Mutational analysis of a minibinder against a Vibrio type III secretion protein

Target, a type III secretion protein from Vibrio (possibly a single domain): MKLSSQDIDLIEQLLHVRKRKEERLQAQWNQLKAQQDECKREKQKSYQEWLVSRETLANPLQTEDVMDRRQLRQLLGEKQNQYMDERSKAESVDDWHKRIEQLEREKLELWTQKTRLIRGQEKLKEVLDE

Starting binder: SKAIEKALAKELVALFDEAFRLSRETQDAGDAGDKKKLKEIEKEFKKLEKRFKKAEKAVKKTGNPELLEEAATLKDVIMLLKQHIPASN

Modelled complex:
Amino acid sequence: MKLSSQDIDLIEQLLHVRKRKEERLQAQWNQLKAQQDECKREKQKSYQEWLVSRETLANPLQTEDVMDRRQLRQLLGEKQNQYMDERSKAESVDDWHKRIEQLEREKLELWTQKTRLIRGQEKLKEVLDE
Amino acid sequence: SKAIEKALAKELVALFDEAFRLSRETQDAGDAGDKKKLKEIEKEFKKLEKRFKKAEKAVKKTGNPELLEEAATLKDVIMLLKQHIPASN
């Protein structure tokens, strides 16, 4: 199979452009990996905060004591605040988890694009070697 | 078993939300002197107690320590709420 000088130049220009695209895809993947690693650290921090909030919520109440309405209002209010705090922290852990999963899907998409690009480059290089 | 535990976790959350709603309504009705509303709240509280006892029994069958802890906390809240709501008799 004979290639003209113009054909060789075109193929080499395509390889150059595709190499630049490959490098950009790798840089984007690296950025997503760094973001995901930060999210994993934030998830762990939020998880530890949630554990503390669960311990606070689980503190026993002295329900056998006779209390006046002011004391009951205060204790129920405090327990409600502890419950809302625990729910908020549980939601935060879940939000970080969902972000980590989203970044994993985005990383996979970039990896797929890079893999397709590498296969195309291999085919073009085979044409040059003929 | 995991489906049952997930359903019980949702039921416990609903029971917490209902208990705190009744607590706030009891405060408001008491502050307003709304004795008719307080009687309505007492009826809703009796339903809440029945729902909780059923859920507590089911949680105990699972043996799940997180659900047991949540049920114990909810039981404390329900016992305090019972003192807060005027007597039914």

All structures and binding outcomes reported here were computed, not measured.

The first mutant was F20L+T73S. In binder helix 1, F20 packed against target K79, Q80 and Y83, while T73 in helix 3 rested on target L57. With these mutations, recognition of the target was predicted to deteriorate sharply, and the starting design remained the incumbent, or best design so far. No reliable pose emerged. Both side chains became smaller and may have left gaps, but their effects could not be separated.

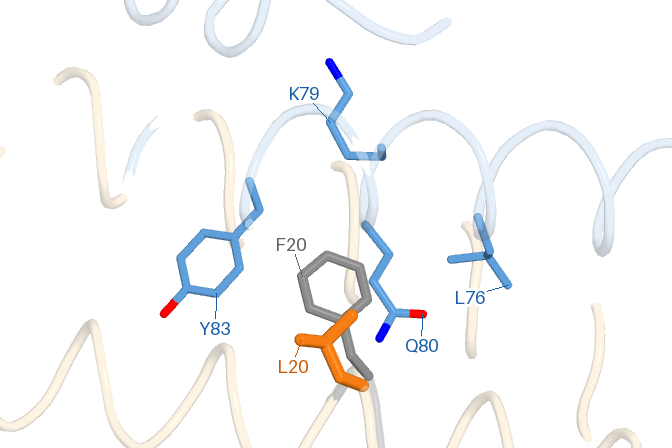
F20L overlaid on the incumbent's pose near target L76, K79, Q80 and Y83, with the old side chain gray, the new one orange and target residues blue. Dashes in these pictures mark polar contacts in a single prediction; the description keeps to bonds found in a majority of the models.

R24H changed a helix 1 arginine that only grazed target Q80. The prediction was that it weakened binding greatly, and it was dropped. The mutant could not be placed with confidence, a result that so marginal a contact did not explain.

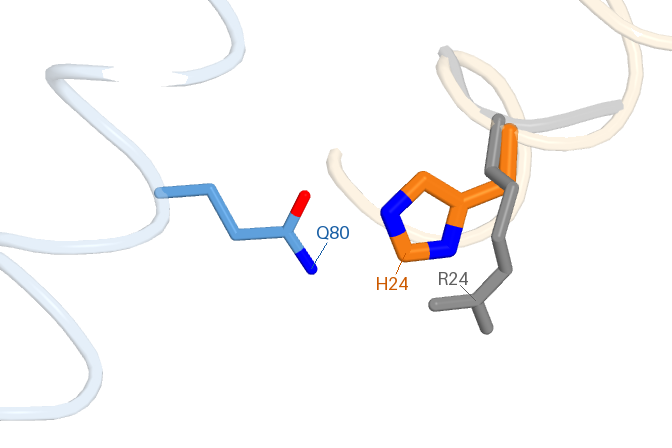
R24H overlaid on the incumbent's pose near target Q80.

F20V+E66Y+L80Y altered F20 and two helix 3 residues: E66, which made a backbone hydrogen bond with target R54, and L80, which lay against target L61, M67, L75 and L76. For predicted binding, the combination was very harmful and was discarded. No dependable complex was obtained. Valine may have covered too little surface, or tyrosine may have crowded the hydrophobic patch around L80.

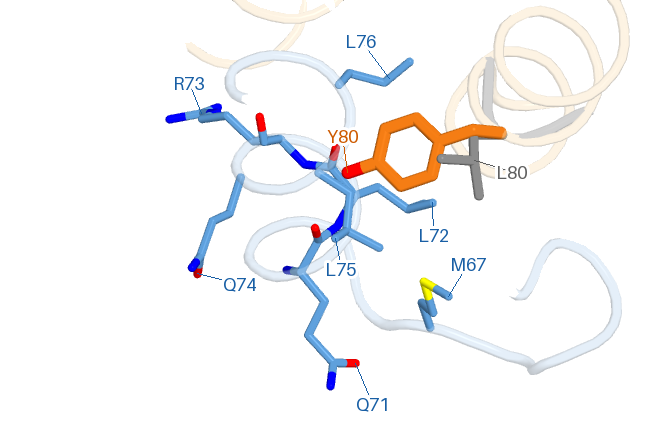
L80Y overlaid on the incumbent's pose near target M67, Q71, L72, R73, Q74, L75 and L76.

S23A+E66R replaced a helix 1 serine at the fringe of target L76 and the glutamate beside target R54. Recognition was expected to continue essentially unaltered, so the incumbent stood. A23 stayed marginal, while R66 traded the R54 hydrogen bond for packing on target W50. Tolerance of the charge reversal suggested that position 66 did not require an acid.

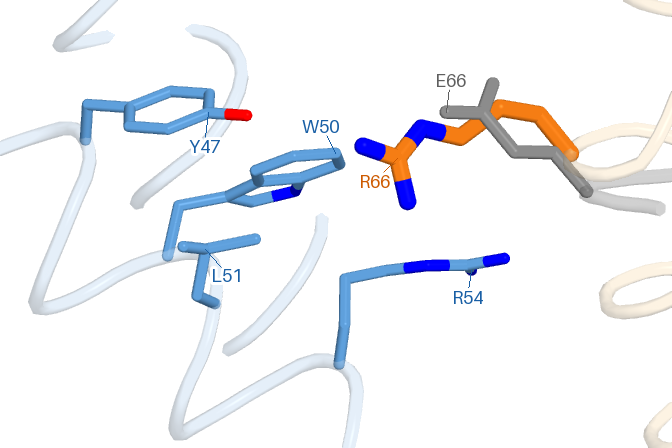
E66R with target Y47, W50, L51 and R54.

Q27H+Q83H changed two binder glutamines. Q27 in helix 1 leaned on target R73, and Q83 in helix 3 packed on target L72 while hydrogen bonding to the loop backbone at target T63, D65 and M67. The calculation indicated much weaker binding, and the pair was rejected. The pose was unresolved. A rigid imidazole may have been unable to reproduce the loop hydrogen bonds, although Q27H could also have been responsible.

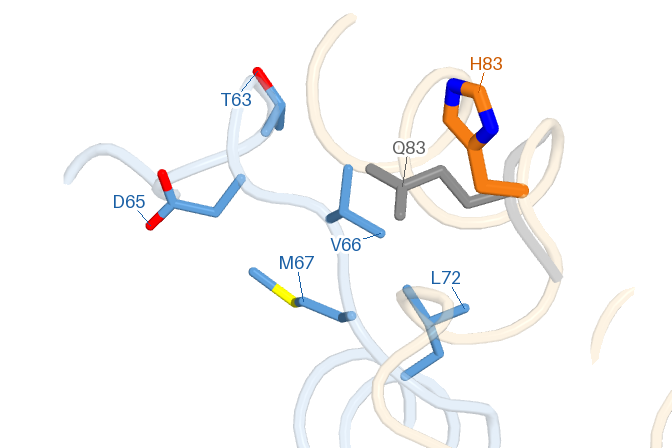
Q83H overlaid on the incumbent's pose near target T63, D65, V66, M67 and L72.

D31L+L80I replaced the helix 1 aspartate that formed a salt bridge with target R73 and the leucine on the target's hydrophobic patch. For modelled binding, the pair was harmful and was not kept. The binder adopted a different pose, with I80 on target L10, Q13, L14 and V17 and L31 making no lasting contact. Loss of the charge pair, branching near the backbone at position 80, or both may have disfavored the original site.

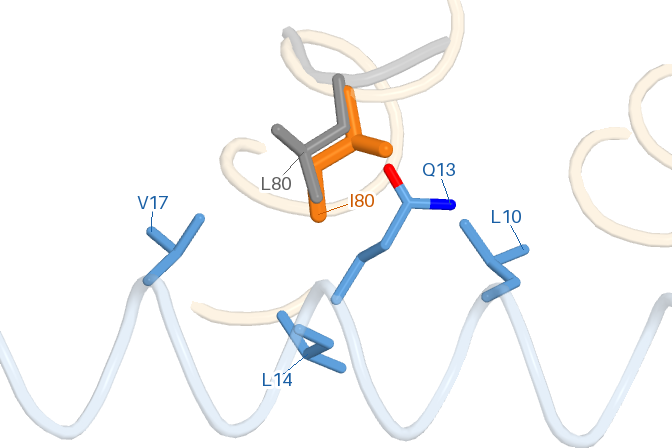
L80I with target L10, Q13, L14 and V17, the old binder overlaid on the new pose.

L81M altered a helix 3 leucine that only brushed target L76. With methionine there, recognition was predicted to deteriorate, and the leucine was retained. M81 did pack on L76, but binder Q83 lost its packing on target L72. The longer side chain may have gained its contact by displacing a neighboring part of the helix.

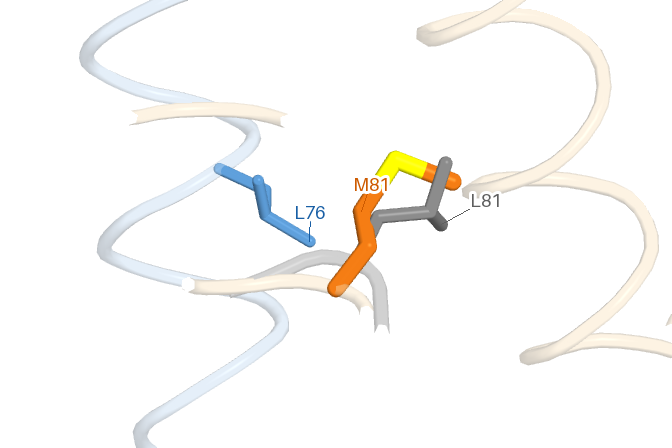
L81M with target L76.

F20L+D76I+Q83L removed the ring beside target K79, Q80 and Y83 and two polar groups facing the target loop. Like Q83, D76 in helix 3 bonded to that loop's backbone, at target L61, and it also packed on L61 and T63. The prediction pointed to far weaker binding, and the incumbent was unchanged. No credible pose was found. Aliphatic side chains could not supply those hydrogen bonds, but F20L confounded this explanation.

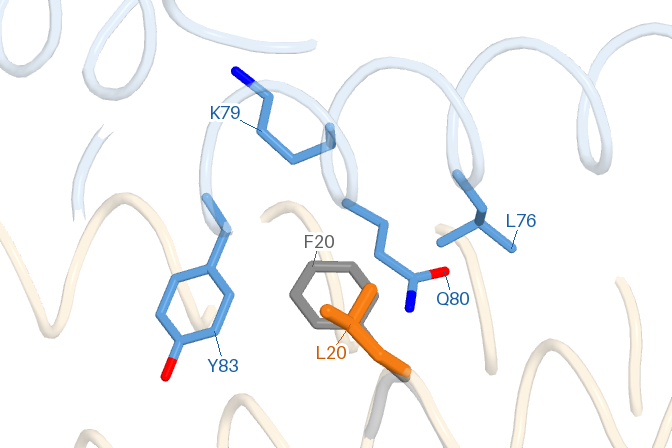
F20L overlaid on the incumbent's pose near target L76, K79, Q80 and Y83.

A87L enlarged an alanine near the end of helix 3 that had no persistent target contact. For predicted binding, it was beneficial, and this mutant became the incumbent. L87 packed on target D68 and R69. Binder Q27 gained a backbone hydrogen bond with R69, binder D31 a salt bridge with R69, and binder E66 a salt bridge with target R54. The leucine probably filled vacant space and steadied R69 for its other partners.

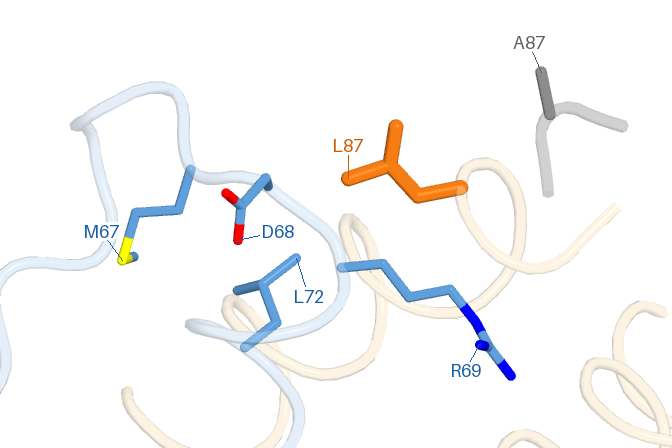
A87L with target M67, D68, R69 and L72, the old binder overlaid on the new pose.

F20K changed only the phenylalanine lying on target K79, Q80 and Y83. With lysine in its place, recognition was expected to deteriorate severely, and F20 was kept. The mutant had no reliable pose. Lysine lacked the flat nonpolar face and would have brought a positive charge near K79. The losses in mutants carrying leucine or valine here were also consistent with a need for the ring.

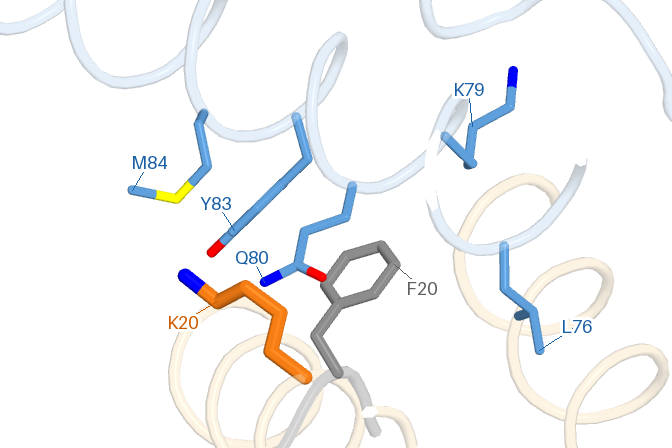
F20K overlaid on the incumbent's pose near target L76, K79, Q80, Y83 and M84.

V77I added a methyl group to a helix 3 valine in faint contact with target L76 and K79. The modelling suggested that binding was about unchanged, and the mutation was not adopted. I77 packed on K79, while binder E66 lost its packing and salt bridge with target R54. The gain and the loss may have offset each other.

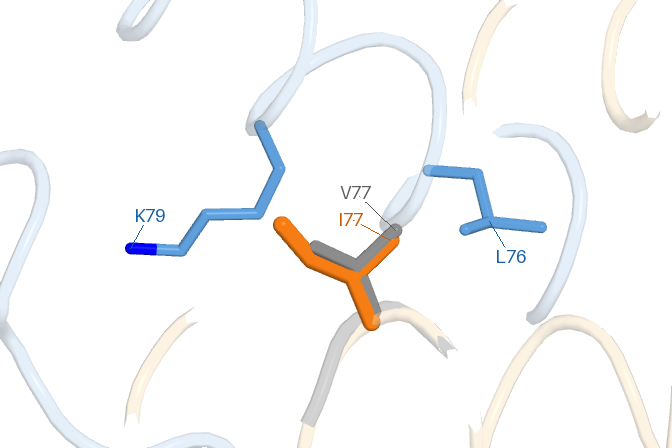
V77I with target L76 and K79.

D76I was next made alone, replacing the aspartate that packed on target L61 and T63 and bonded to the L61 backbone. For computed binding, it was highly detrimental and was discarded. No pose could be assigned confidently. A branched, nonpolar side chain probably fitted poorly against the loop's exposed backbone, and this could have sufficed to explain the earlier triple mutant containing it.

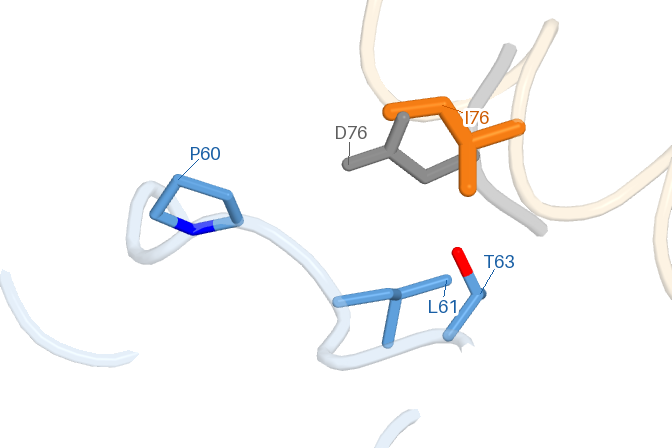
D76I with target P60, L61 and T63.

V13F+H84F introduced a phenylalanine into each contacting helix. V13 in helix 1 scarcely reached target Y83 and R87, and H84 in helix 3 packed on target L72 and L76. With both mutations, recognition was predicted to improve, and the mutant became the incumbent. F13 packed on R87 and made a backbone hydrogen bond with Y83, while F84 lay against target R69, L72, R73 and L76. Broader nonpolar coverage was the likely reason, though neither mutation was tested alone. Binder D76 and M79 lost their packing on target T63, and D76 lost its L61 hydrogen bond, which was thus dispensable in this background.

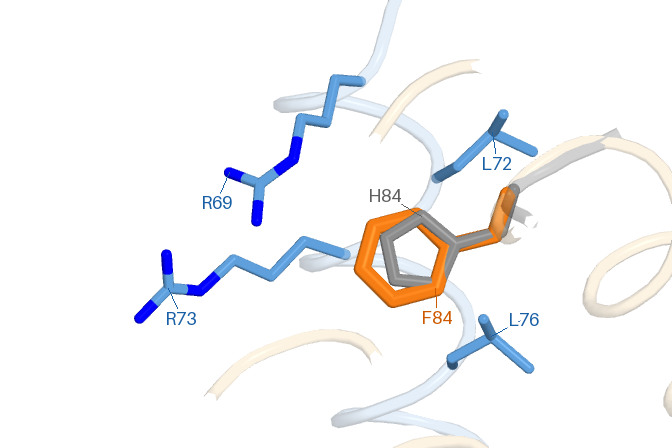
H84F with target R69, L72, R73 and L76.

D17N+L80R changed the helix 1 aspartate hydrogen bonded to target Y83 and the leucine that now sat on target L61, L72, L75 and L76. The prediction was for weaker binding, and neither mutation was carried forward. N17 was left with only a glancing contact to Y83, and binder F13 also lost its hydrogen bond to that residue. R80 kept the leucine's partners, reached target Q62 and T63, and bonded to the Q62 backbone. These additions apparently did not compensate for a looser hold on Y83 or for a charge placed among leucines.

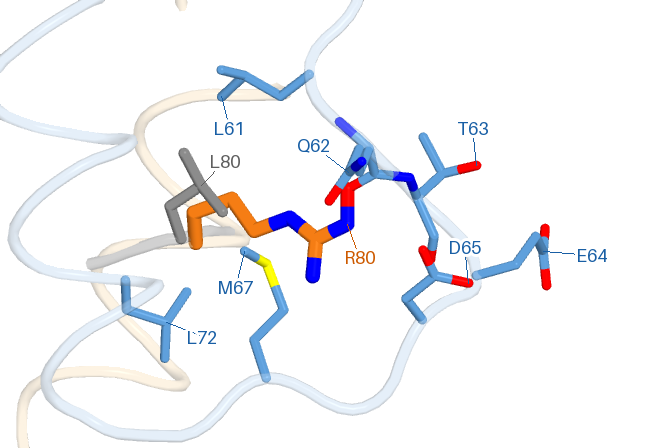
L80R with target L61, Q62, T63, E64, D65, M67 and L72.

S23D placed an acid at the serine bordering target L76. For predicted binding, it was very harmful, and the incumbent stood. D23 formed a salt bridge with target R73, and binder L81 gained packing on L76, but the salt bridges from binder D31 to R73 and from binder E66 to target R54 disappeared. D23 may have competed with D31 for the arginine. Given the earlier tolerance of alanine, a small neutral residue appeared better suited here.

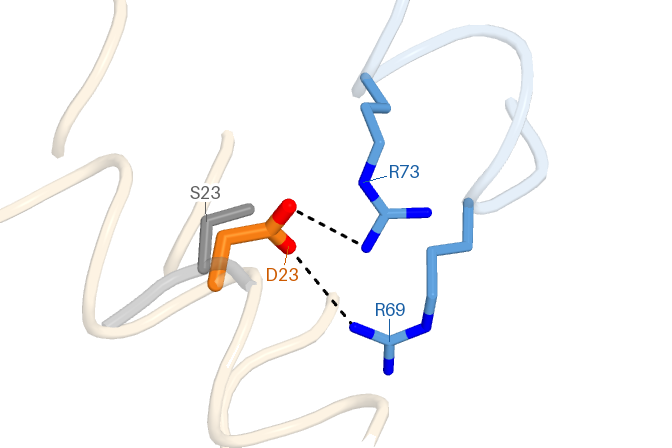
S23D with target R69 and R73, the old binder overlaid on the new pose.

D31N+E66L+E70Y replaced three binder acids. D31 had salt bridges with target R69 and R73, and E66 packed and paired with target R54. E70 in helix 3, originally also paired with R54, no longer held a stable contact. With this set, recognition was expected to improve, and the mutant became the incumbent. N31 hydrogen bonded to R69, and L66 packed on target W50 and R54. Y70 packed on target E86 and hydrogen bonded to E86 and R87, while binder E69 added packing on R54. The new packing and Y70's reach to another stretch of helix plausibly outweighed the lost salt bridges, but no single mutation could be credited.

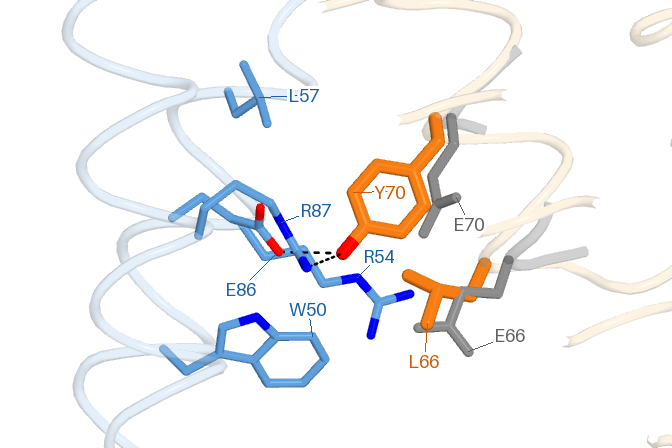
E66L+E70Y with target W50, R54, L57, E86 and R87.

E69F+Y70R changed adjacent helix 3 residues. E69 packed on target R54 and A58 and formed a salt bridge with R54, while Y70 engaged target E86 and R87. The calculation indicated weakened binding, and the pair was rejected. F69 packed on R54, A58 and target L57, and R70 formed a salt bridge with E86. Binder D17 gained a salt bridge with R87 and binder F84 a backbone hydrogen bond with target R69. However, binder F13 lost its hydrogen bond to target Y83, and binder Q27 and N31 lost theirs to R69. Removing R54's acidic partner or the tyrosine ring may have shifted the binder unfavorably.

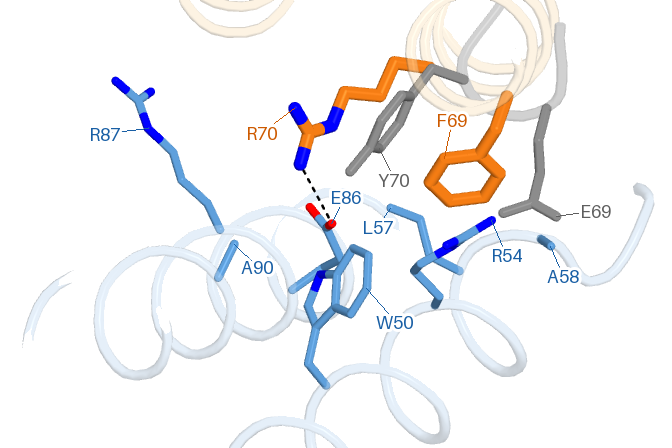
E69F+Y70R with target W50, R54, L57, A58, E86, R87 and A90.

R24Q replaced an arginine that by then had no consistent target contact. For modelled binding, it was inconsequential and was not adopted. Q24 likewise stayed clear of the target, and binder L80 lost its packing on target L72. The positive charge seemed unnecessary in this background, leaving the earlier histidine result unexplained.

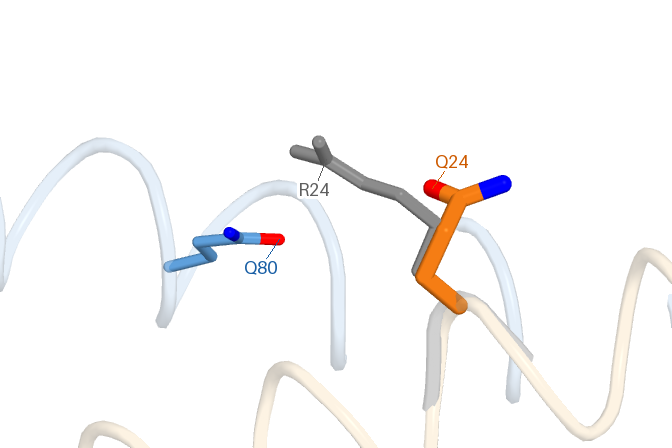
R24Q with target Q80.

D17W substituted a large aromatic residue for the aspartate hydrogen bonded to target Y83. With this mutation, recognition was predicted to deteriorate sharply, and D17 was retained. No trustworthy pose was obtained. The indole lacked the carboxylate and may also have been too bulky. The weakened Y83 contact seen with asparagine likewise pointed to a role for the acid.

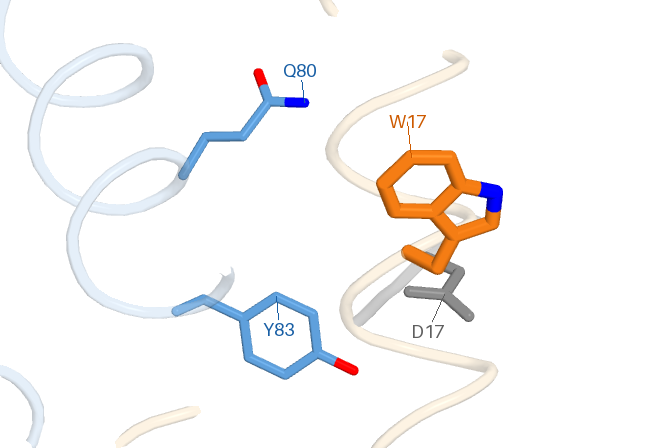
D17W overlaid on the incumbent's pose near target Q80 and Y83.

The best design overall carried V13F+D31N+E66L+E70Y+H84F+A87L. It had a confidently modelled interface and was predicted to bind far better than the starting design.

Final binder: SKAIEKALAKELFALFDEAFRLSRETQDAGNAGDKKKLKEIEKEFKKLEKRFKKAEKAVKKTGNPLLLEYAATLKDVIMLLKQFIPLSN

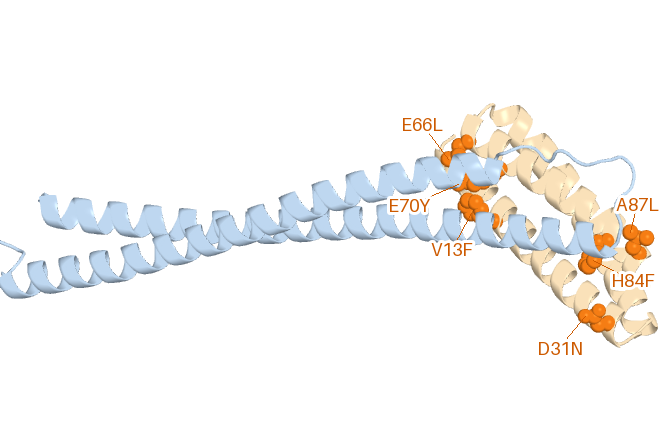
The whole final complex, with the target pale blue, the binder pale orange and side chains differing from the start shown as orange spheres.

Taken together, the predictions favored aromatic residues around target Y83, supplied by binder F13, F16 and F20, with D17 as a hydrogen bond partner. On helix 3, they favored leucine at position 80 against target L61, L72, L75 and L76, with phenylalanine at 84 and leucine at 87 extending the packing toward target R69. Polar Q27 and N31 bonded to that arginine. At the other end of helix 3, the preferred arrangement combined leucine at 66 on target W50 and R54, glutamate at 69 paired with R54, and tyrosine at 70 reaching target E86 and R87. Aspartate at 76 and glutamine at 83 were best left beside the target loop, although the evidence for Q83, as for L80, came only from combined mutations.

The predictions disfavored removing the ring at binder position 20 and introducing tryptophan at 17, aspartate at 23, histidine at 24, isoleucine at 76 or methionine at 81. A new salt bridge or packing contact was not sufficient when established contacts were disturbed. The favored designs added large hydrophobic or aromatic side chains at underused edges of the interface while keeping F20, D17, D76 and L80 in place.